# Mutating a minibinder against a bacterial lactamase

The target is a bacterial lactamase, and the binder is a 64-residue miniprotein.

Target sequence: MEIYWHGQACFEIRTASIDAKKKTRIVIDPYGKQTGLKLPSLRADLLLITHDHEDHNNEKVVKDSPFVIKEAGEYEVKEVFVKGVSASHGTYEKKDLGKTLIYIIETEGISLCHLGDLGQEELSSQQLETIGDVDILMIPVGGKYTIDAEGAQKIANQIEPKIIIPMHYKIANLKFELDKVDEFLKTMGQENIKEEEVLKIKANALPSETKIIVLKP

Starting design: MEVYRLKDREEFFYELRRYGFSDETAENLWDAIENAGVDRFRIRLRRRDDDPDEENKLRLILVE

The two are predicted to dock like this:
């Protein structure tokens, strides 16, 4: 599979198949222009929305009439298995930010977990049980509206993924303040990581020890 | 397992209400099915029983 990050929590996942009719394109949390960021042209078979905020819910820009998931539950669509699990978005400046969905995506023998705008520094036993084993974790690290670098480390230690992809952190042209990814990399003891344009991965090539991959938006 | 067709919107909303799902949840799911243009789907519902920490569960499978 190929994994692209477009900034904020927006991911594009392309399944690898010899048969073009069996290729599935998954988009997660497309944002609006309120972010100051530009989305590329996106098409999807599946569109996952973690919560109803303007930096995650821009459904109309995604083409090809995707099946939209924005509710908790279990879904099977085009040989892609999706679980949506409710979690707290937390509080910022005494305002309850509400809920977010955690998405677990199982396809091509790989388990991916997208934490949305998680505001919990600890997952419950029930949440961990539903999440299960995770190969690739997409985790917010930007603080302010989500967990920060230290919170992200605690969550990653609970989940024990094989690959960590930080998201929802400060990048160029972003109109609101977030911590830089450098805060997370420093917390994890992993400085000087080279950014990658895309993660190309197969189930048999997953690392034996946890690896951090920083994707270029 | 229950199999629904696009013509069964009223039954779909009725069943989701019976299992404790909001009308907003039912609308979001129905819109997703309709927009995807699928002819049939299967949905399994499980009601939250006496355990307040358990959520109502659904499993949806698109057929085609």
């Amino acid at each position: 599979m190929e994994i692209y990050w477009h900034g904020q929590a927006c991911f594009e996942i392309r399944t690898a198949s010899i048969d073009a009719k069996k290729k599935t394109r998954i988009v997660i949390d497309p944002y609006g222009k309120q972010t100051g960021l530009k989305l590329p042209s996106l098409r999807a078979d599946l569109l996952l929305i973690t919560h109803d905020h303007e930096d995650h819910n821009n459904e109309k820009v995604v083409k090809d009439s995707p099946f939209v998931i924005k509710e908790a539950g279990e879904y099977e669509v085009k040989e892609v298995f999706v679980k949506g699990v409710s979690a707290s978005h937390g509080t910022y400046e005494k305002k309850d930010l509400g809920k977010t969905l955690i998405y677990i995506i199982e396809t091509e023998g790989i388990s991916l977990c997208h934490l949305g705008d998680l505001g919990q520094e600890e997952l419950s036993s029930q949440q961990l049980e539903t999440i299960g084993d995770v190969d690739i974790l997409m985790i917010p690290v930007g603080g302010k509206y989500t967990i920060d670098a230290e919170g992200a480390q605690k969550i990653a230690n609970q989940i024990e993924p094989k690959i960590i992809i930080p998201m929802h952190y400060k990048i160029a042209n972003l109109k609101f303040e977030l911590d830089k990814v450098d805060e997370f990399l420093k917390t994890m003891g992993q400085e000087n990581i080279k950014e990658e344009e895309v993660l190309k991965i197969k189930a048999n090539a997953l690392p034996s020890e946890t690896k951090i991959i920083v994707l270029k938006p | 397992m229950e199999v629904y067709r696009l013509k069964d919107r009223e039954e779909f909303f009725y069943e989701l209400r019976r299992y404790g799902f909001s009308d907003e949840t039912a609308e979001n799911l129905w819109d997703a099915i309709e927009n995807a243009g699928v002819d049939r789907f299967r949905i399994r519902l499980r009601r939250r029983d006496d355990d307040p920490d358990e959520e109502n569960k659904l499993r949806l499978i698109l057929v085609e």

All structures and effects described here come from computation, and none has been confirmed by experiment.

The starting design lays its third strand alongside a strand of the target. Binder Leu58, Leu60 and Leu62 form backbone hydrogen bonds with target Glu74 and Glu76, and binder Arg59 makes a salt bridge with Glu76. The binder's second helix lies next to this pairing. Its Thr25 and Asn28 hydrogen-bond to target Glu71, Leu29 rests against target Glu71 and Tyr75, and Ala32, Ile33 and Ala36 gather around target Phe67. In a binder loop, Glu55 touches target Ser86.

## Round 1: I61E

The I61E variant shows reduced predicted binding compared with the starting design. Binder Ile61, on the third strand, lies against target Glu76. With glutamate there, no reliable pose emerges. Repulsion between neighboring carboxylates is a plausible cause, along with the loss of a branched residue that suits a strand. The starting design stays.

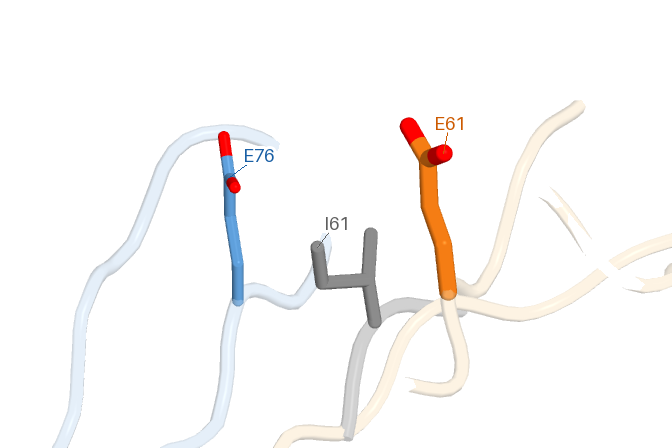
I61E beside target Glu76, with the old side chain in gray, the new one in orange and the target in blue. Only one of the repeated predictions is pictured each time, with dashes for its possible hydrogen bonds; the discussion ignores those that don't recur across predictions.

## Round 2: A36W + E55H

Following A36W + E55H, the target is expected to be bound less well than by the best design so far. Binder Ala36 sits against target Phe67, and Glu55 reaches target Ser86, but the variant has no dependable placement. Tryptophan may be too bulky for the alanine's space, although the histidine could also contribute. Both mutations are dropped.

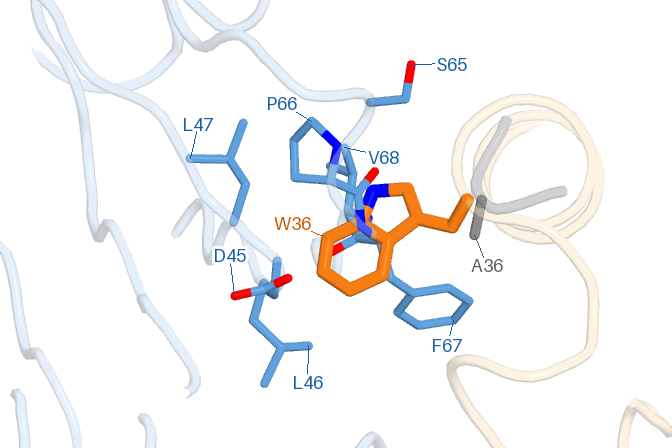
A36W laid onto the earlier design's pose, near target Ser65, Pro66, Phe67 and Val68.

## Round 3: A36T

If the binder undergoes A36T, its complex with the target is predicted to form less readily. This lone change to the alanine facing target Phe67 is enough to leave the pose uncertain. Threonine is only modestly larger, but it is polar, branches close to the backbone and suits helices less well. The position seems to have little tolerance, and Ala36 stays.

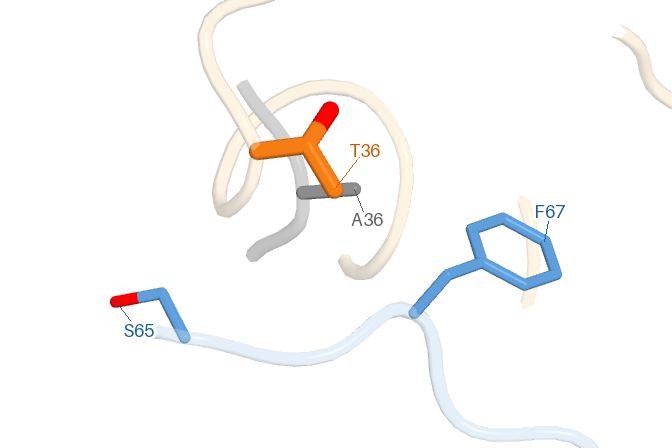
A36T with target Ser65 and Phe67.

## Round 4: A32L + E55D

With A32L + E55D, the modelled interaction is severely undermined. Binder Ala32 lies one helical turn from Ala36 and also touches target Phe67, while Glu55 contacts target Ser86. The variant cannot be placed with confidence. Leucine might push the helix off the target, and the shorter aspartate might miss the serine, but the effects cannot be separated. Neither is kept.

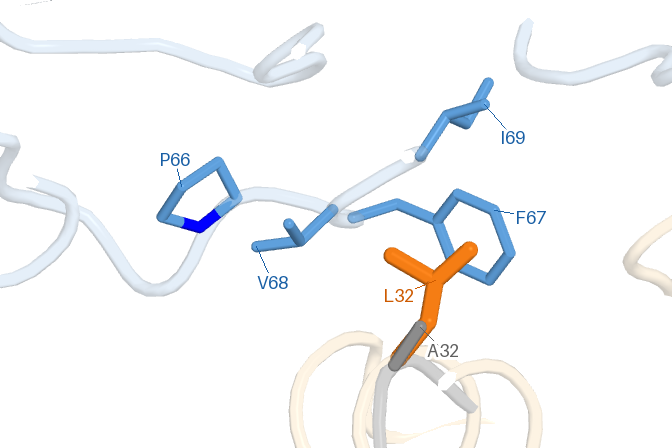
A32L laid onto the earlier design's pose, among target Pro66, Phe67, Val68 and Ile69.

## Round 5: K57F

Given K57F, the variant is expected to surpass the best design so far in binding the target. Binder Lys57, on the third strand, has no consistent contact with the target, whereas Phe57 settles against target Glu74. A glutamate has nonpolar carbons beneath its charged tip, and the ring probably covers these, extending the contact along the paired strands. K57F is carried forward.

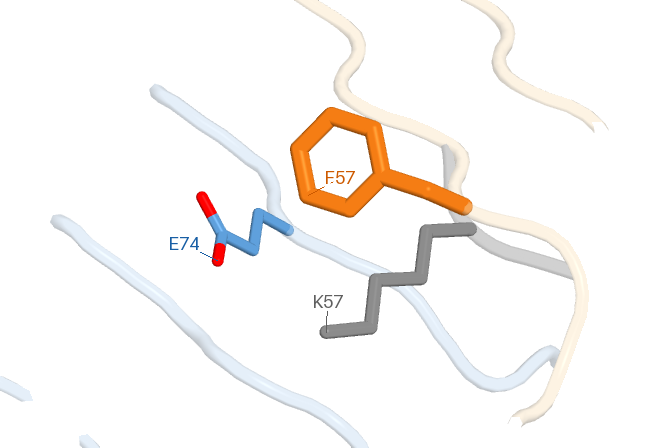
K57F next to target Glu74.

## Round 6: R59Q

R59Q, within the binder's pairing strand, disfavors predicted binding. Binder Arg59 lies against target Glu74 and forms a salt bridge with target Glu76. The shorter, neutral glutamine holds no lasting contact. The pose also shifts, and binder Leu58 loses the contact it has with target Tyr75 in the best design so far. The arginine's charge and reach appear to help position the strand, and it is retained.

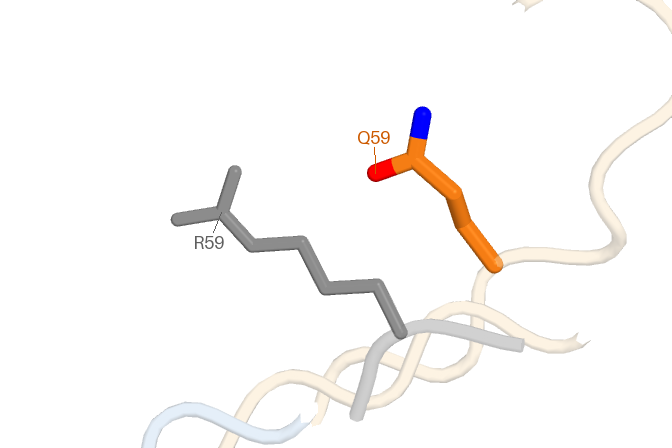
R59Q, with the old binder laid onto the new pose and no target residue near enough to be drawn.

## Round 7: N28Y + I61K

The N28Y + I61K variant shows weaker computed binding. Binder Asn28 touches target Lys70 and Glu71 and hydrogen-bonds to the latter. Tyr28 touches both, also reaches target Val68, and hydrogen-bonds to the Lys70 backbone instead. Binder Lys61 keeps the isoleucine's contact with target Glu76 and adds a salt bridge, while binder Leu29 comes away from target Tyr75.

The new contacts evidently do not make up for what is disturbed, though it is unclear which mutation is responsible. Both are set aside.

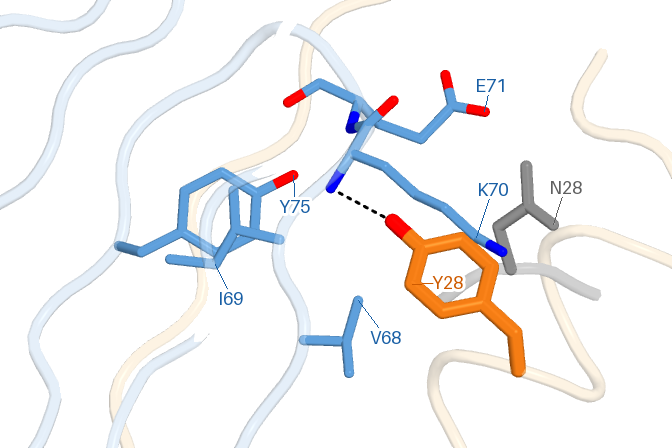
N28Y among target Val68, Ile69, Lys70, Glu71 and Tyr75.

## Round 8: A36L + D53N

Following A36L + D53N, the target is predicted to be bound far less well. Binder Ala36 contacts target Phe67, and Asp53, in a loop, only grazes target Gln126. No trustworthy pose remains. The asparagine's share is unknown, but tryptophan, threonine and leucine at position 36 all accompany an uncertain pose, which suggests a shortage of room. The pair is discarded.

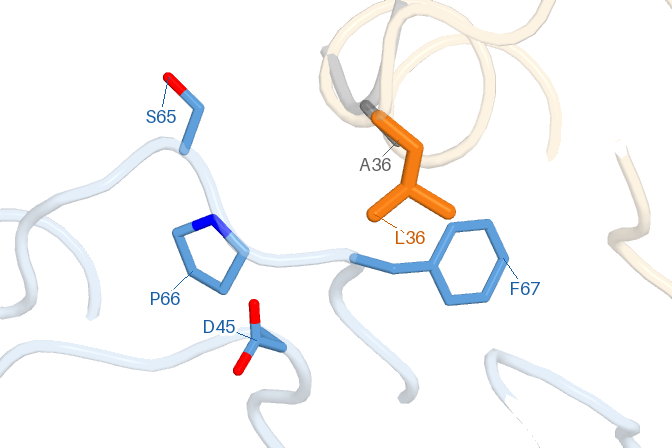
A36L laid onto the earlier design's pose, near target Asp45, Ser65, Pro66 and Phe67.

## Round 9: N35Y

If the binder undergoes N35Y, the complex is expected to form much less readily. In the best design so far, Asn35 on the binder's second helix hydrogen-bonds to the backbone of target Pro66. With tyrosine, the binder finds no convincing placement. A compact amide probably suits this close approach to the target loop better than a large ring does. Asn35 stays.

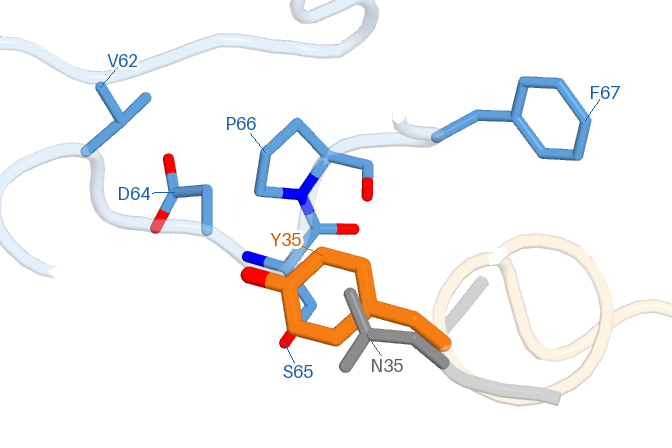
N35Y laid onto the earlier design's pose, near target Asp64, Ser65, Pro66 and Phe67.

## Round 10: A32W + L62Y

With A32W + L62Y, the predicted interaction is heavily undermined. In the best design so far, binder Ala32 touches target Phe67 and Val68. Binder Leu62 touches target Phe67 and Val77 and shares backbone hydrogen bonding with target Glu76. The variant has no reliable pose. Both mutations add aromatic bulk around Phe67, so crowding by either is plausible. Neither is kept.

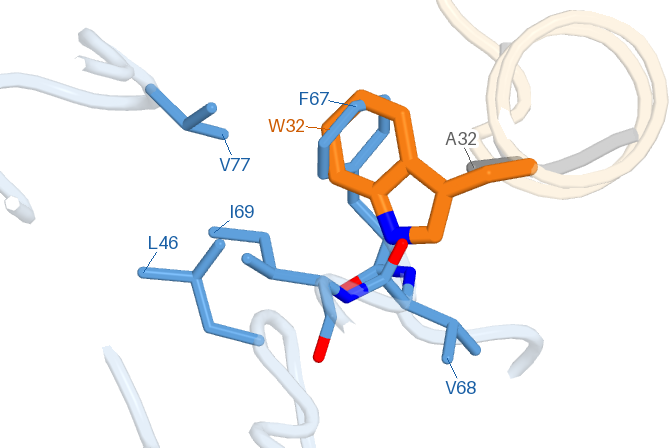
A32W laid onto the earlier design's pose, near target Phe67, Val68, Ile69 and Val77.

## Round 11: I33V + L58D

Given I33V + L58D, the variant is expected to fall far short of the best design so far. Binder Ile33 by now only brushes target Phe67, while Leu58 pairs with the backbone of target Glu74 and leans on target Tyr75. The variant's placement is uncertain. Aspartate is a poor strand former and brings negative charge to an acidic stretch, making it the likelier culprit, though valine could also loosen the helix's packing. Both are dropped.

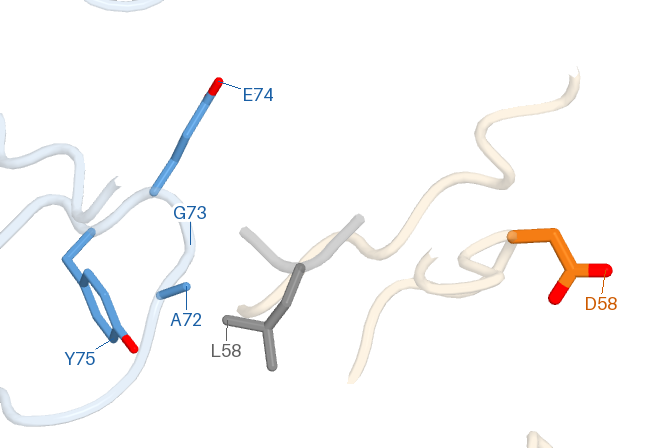
L58D laid onto the earlier design's pose, beside target Ala72, Gly73, Glu74 and Tyr75.

## Round 12: A32P + D53E

A32P + D53E in the binder disfavors modelled binding. Binder Pro32 keeps the alanine's contacts with target Phe67 and Val68, and Glu53 gives up the aspartate's faint contact with target Gln126. Elsewhere, binder Phe41 meets target Phe67, but Leu62 leaves that ring and Leu58 leaves target Tyr75. Proline lacks the backbone NH that a helix uses and may distort the packing, although its effect is not isolated. The pair is not kept.

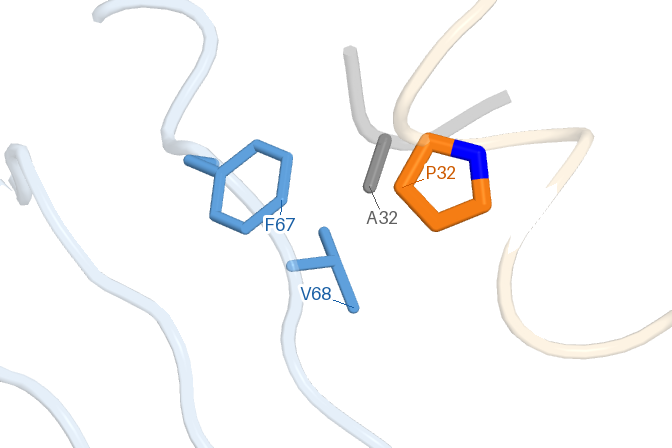
A32P against target Phe67 and Val68.

## Round 13: D53S + V63E

The D53S + V63E variant shows improved predicted binding. Binder Ser53 loses the aspartate's marginal contact with target Gln126. Binder position 63, just past the third strand, has no regular target contact as either valine or glutamate. The contacts do not explain the gain, and neither mutation can be credited alone. Both are carried forward alongside K57F.

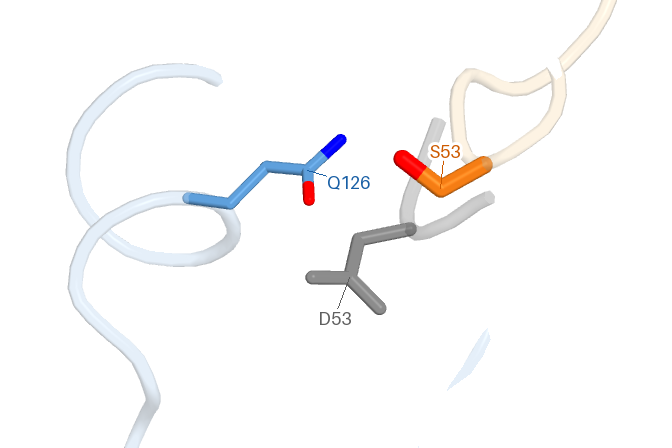
D53S with target Gln126.

## Round 14: T25V + L62V

Following T25V + L62V, the target is expected to be bound better than by the best design so far. Binder Val25 still rests on target Glu71 but cannot make the threonine's hydrogen bond. Binder Val62 preserves the leucine's contacts with target Phe67 and Val77 and its backbone pairing with target Glu76. Binder Val38 also comes into contact with Phe67.

A smaller, strand-favoring residue at position 62 may allow closer packing around the ring, but the gain belongs to the pair. Both mutations are carried forward.

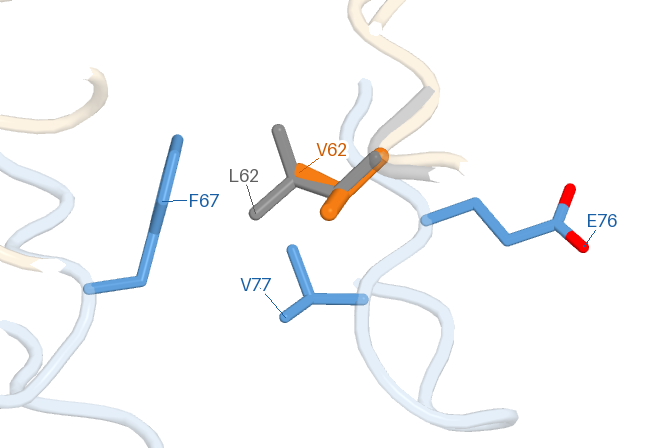
L62V with target Phe67, Glu76 and Val77.

## Round 15: I33L

If the binder undergoes I33L, the complex is predicted to form about as readily as before. Binder Leu33 makes fuller contact with target Phe67 than the isoleucine's glancing touch, and binder Asn35 regains its hydrogen bond to the backbone of target Pro66. These additions bring no clear benefit, suggesting that either side chain serves here. Ile33 is retained.

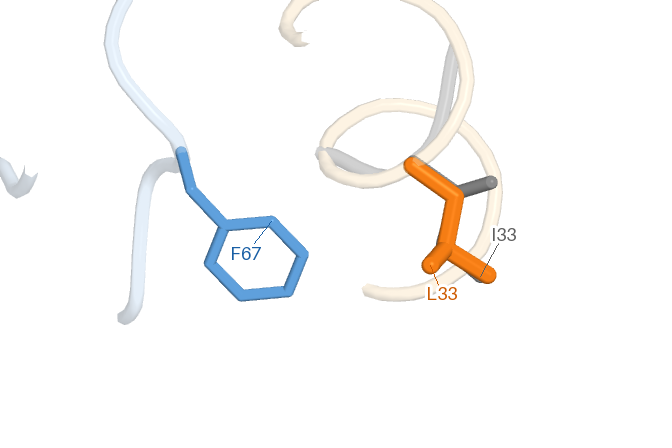
I33L beside target Phe67.

## The final design

The best design overall comes from round 14 and carries T25V + D53S + K57F + L62V + V63E. It is predicted to bind far better than the starting design, and its interface is modelled with confidence.

Final sequence: MEVYRLKDREEFFYELRRYGFSDEVAENLWDAIENAGVDRFRIRLRRRDDDPSEENFLRLIVEE

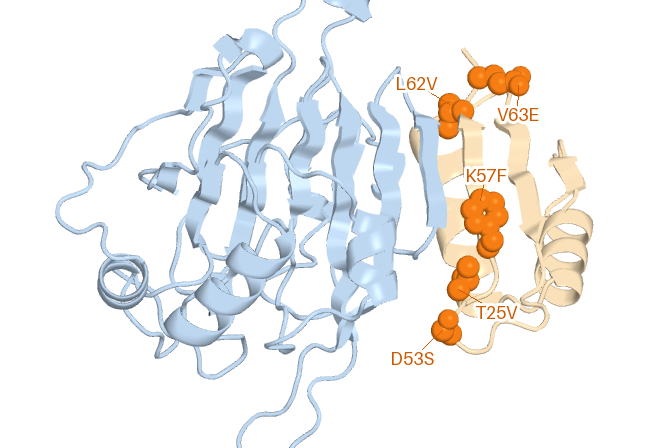
The whole final complex, with the target in pale blue, the binder in pale orange and the side chains that differ from the start as orange spheres.

## What this target wants from a binder

The predictions favor a binder strand that pairs with the backbone of target Glu74 and Glu76 through binder positions 58, 60 and 62. Their nonpolar side chains (leucine, leucine and valine in the final design) cover target Phe67, Tyr75 and Val77. On the strand's other face, the preferred residues are an aromatic at 57 against Glu74, arginine at 59 for the salt bridge to Glu76, and isoleucine at 61.

On the helix, the predictions favor small alanines at binder positions 32 and 36 against target Phe67, with isoleucine or leucine at 33 and asparagine at 35. Binder Val25 and Asn28 meet target Glu71, and Leu29 covers target Tyr75. The hydrogen bond from position 25 appears dispensable.

The changes to avoid, on these predictions, are acidic residues at binder position 61 and probably 58, loss of the arginine at 59, and tyrosine at 35. Larger side chains at 36 are also disfavored, as are bulk or proline at 32, though position 32 is only tested in pairs. Added contacts alone do not ensure better predicted binding. The favored designs keep the strand paired and the helix close against target Phe67.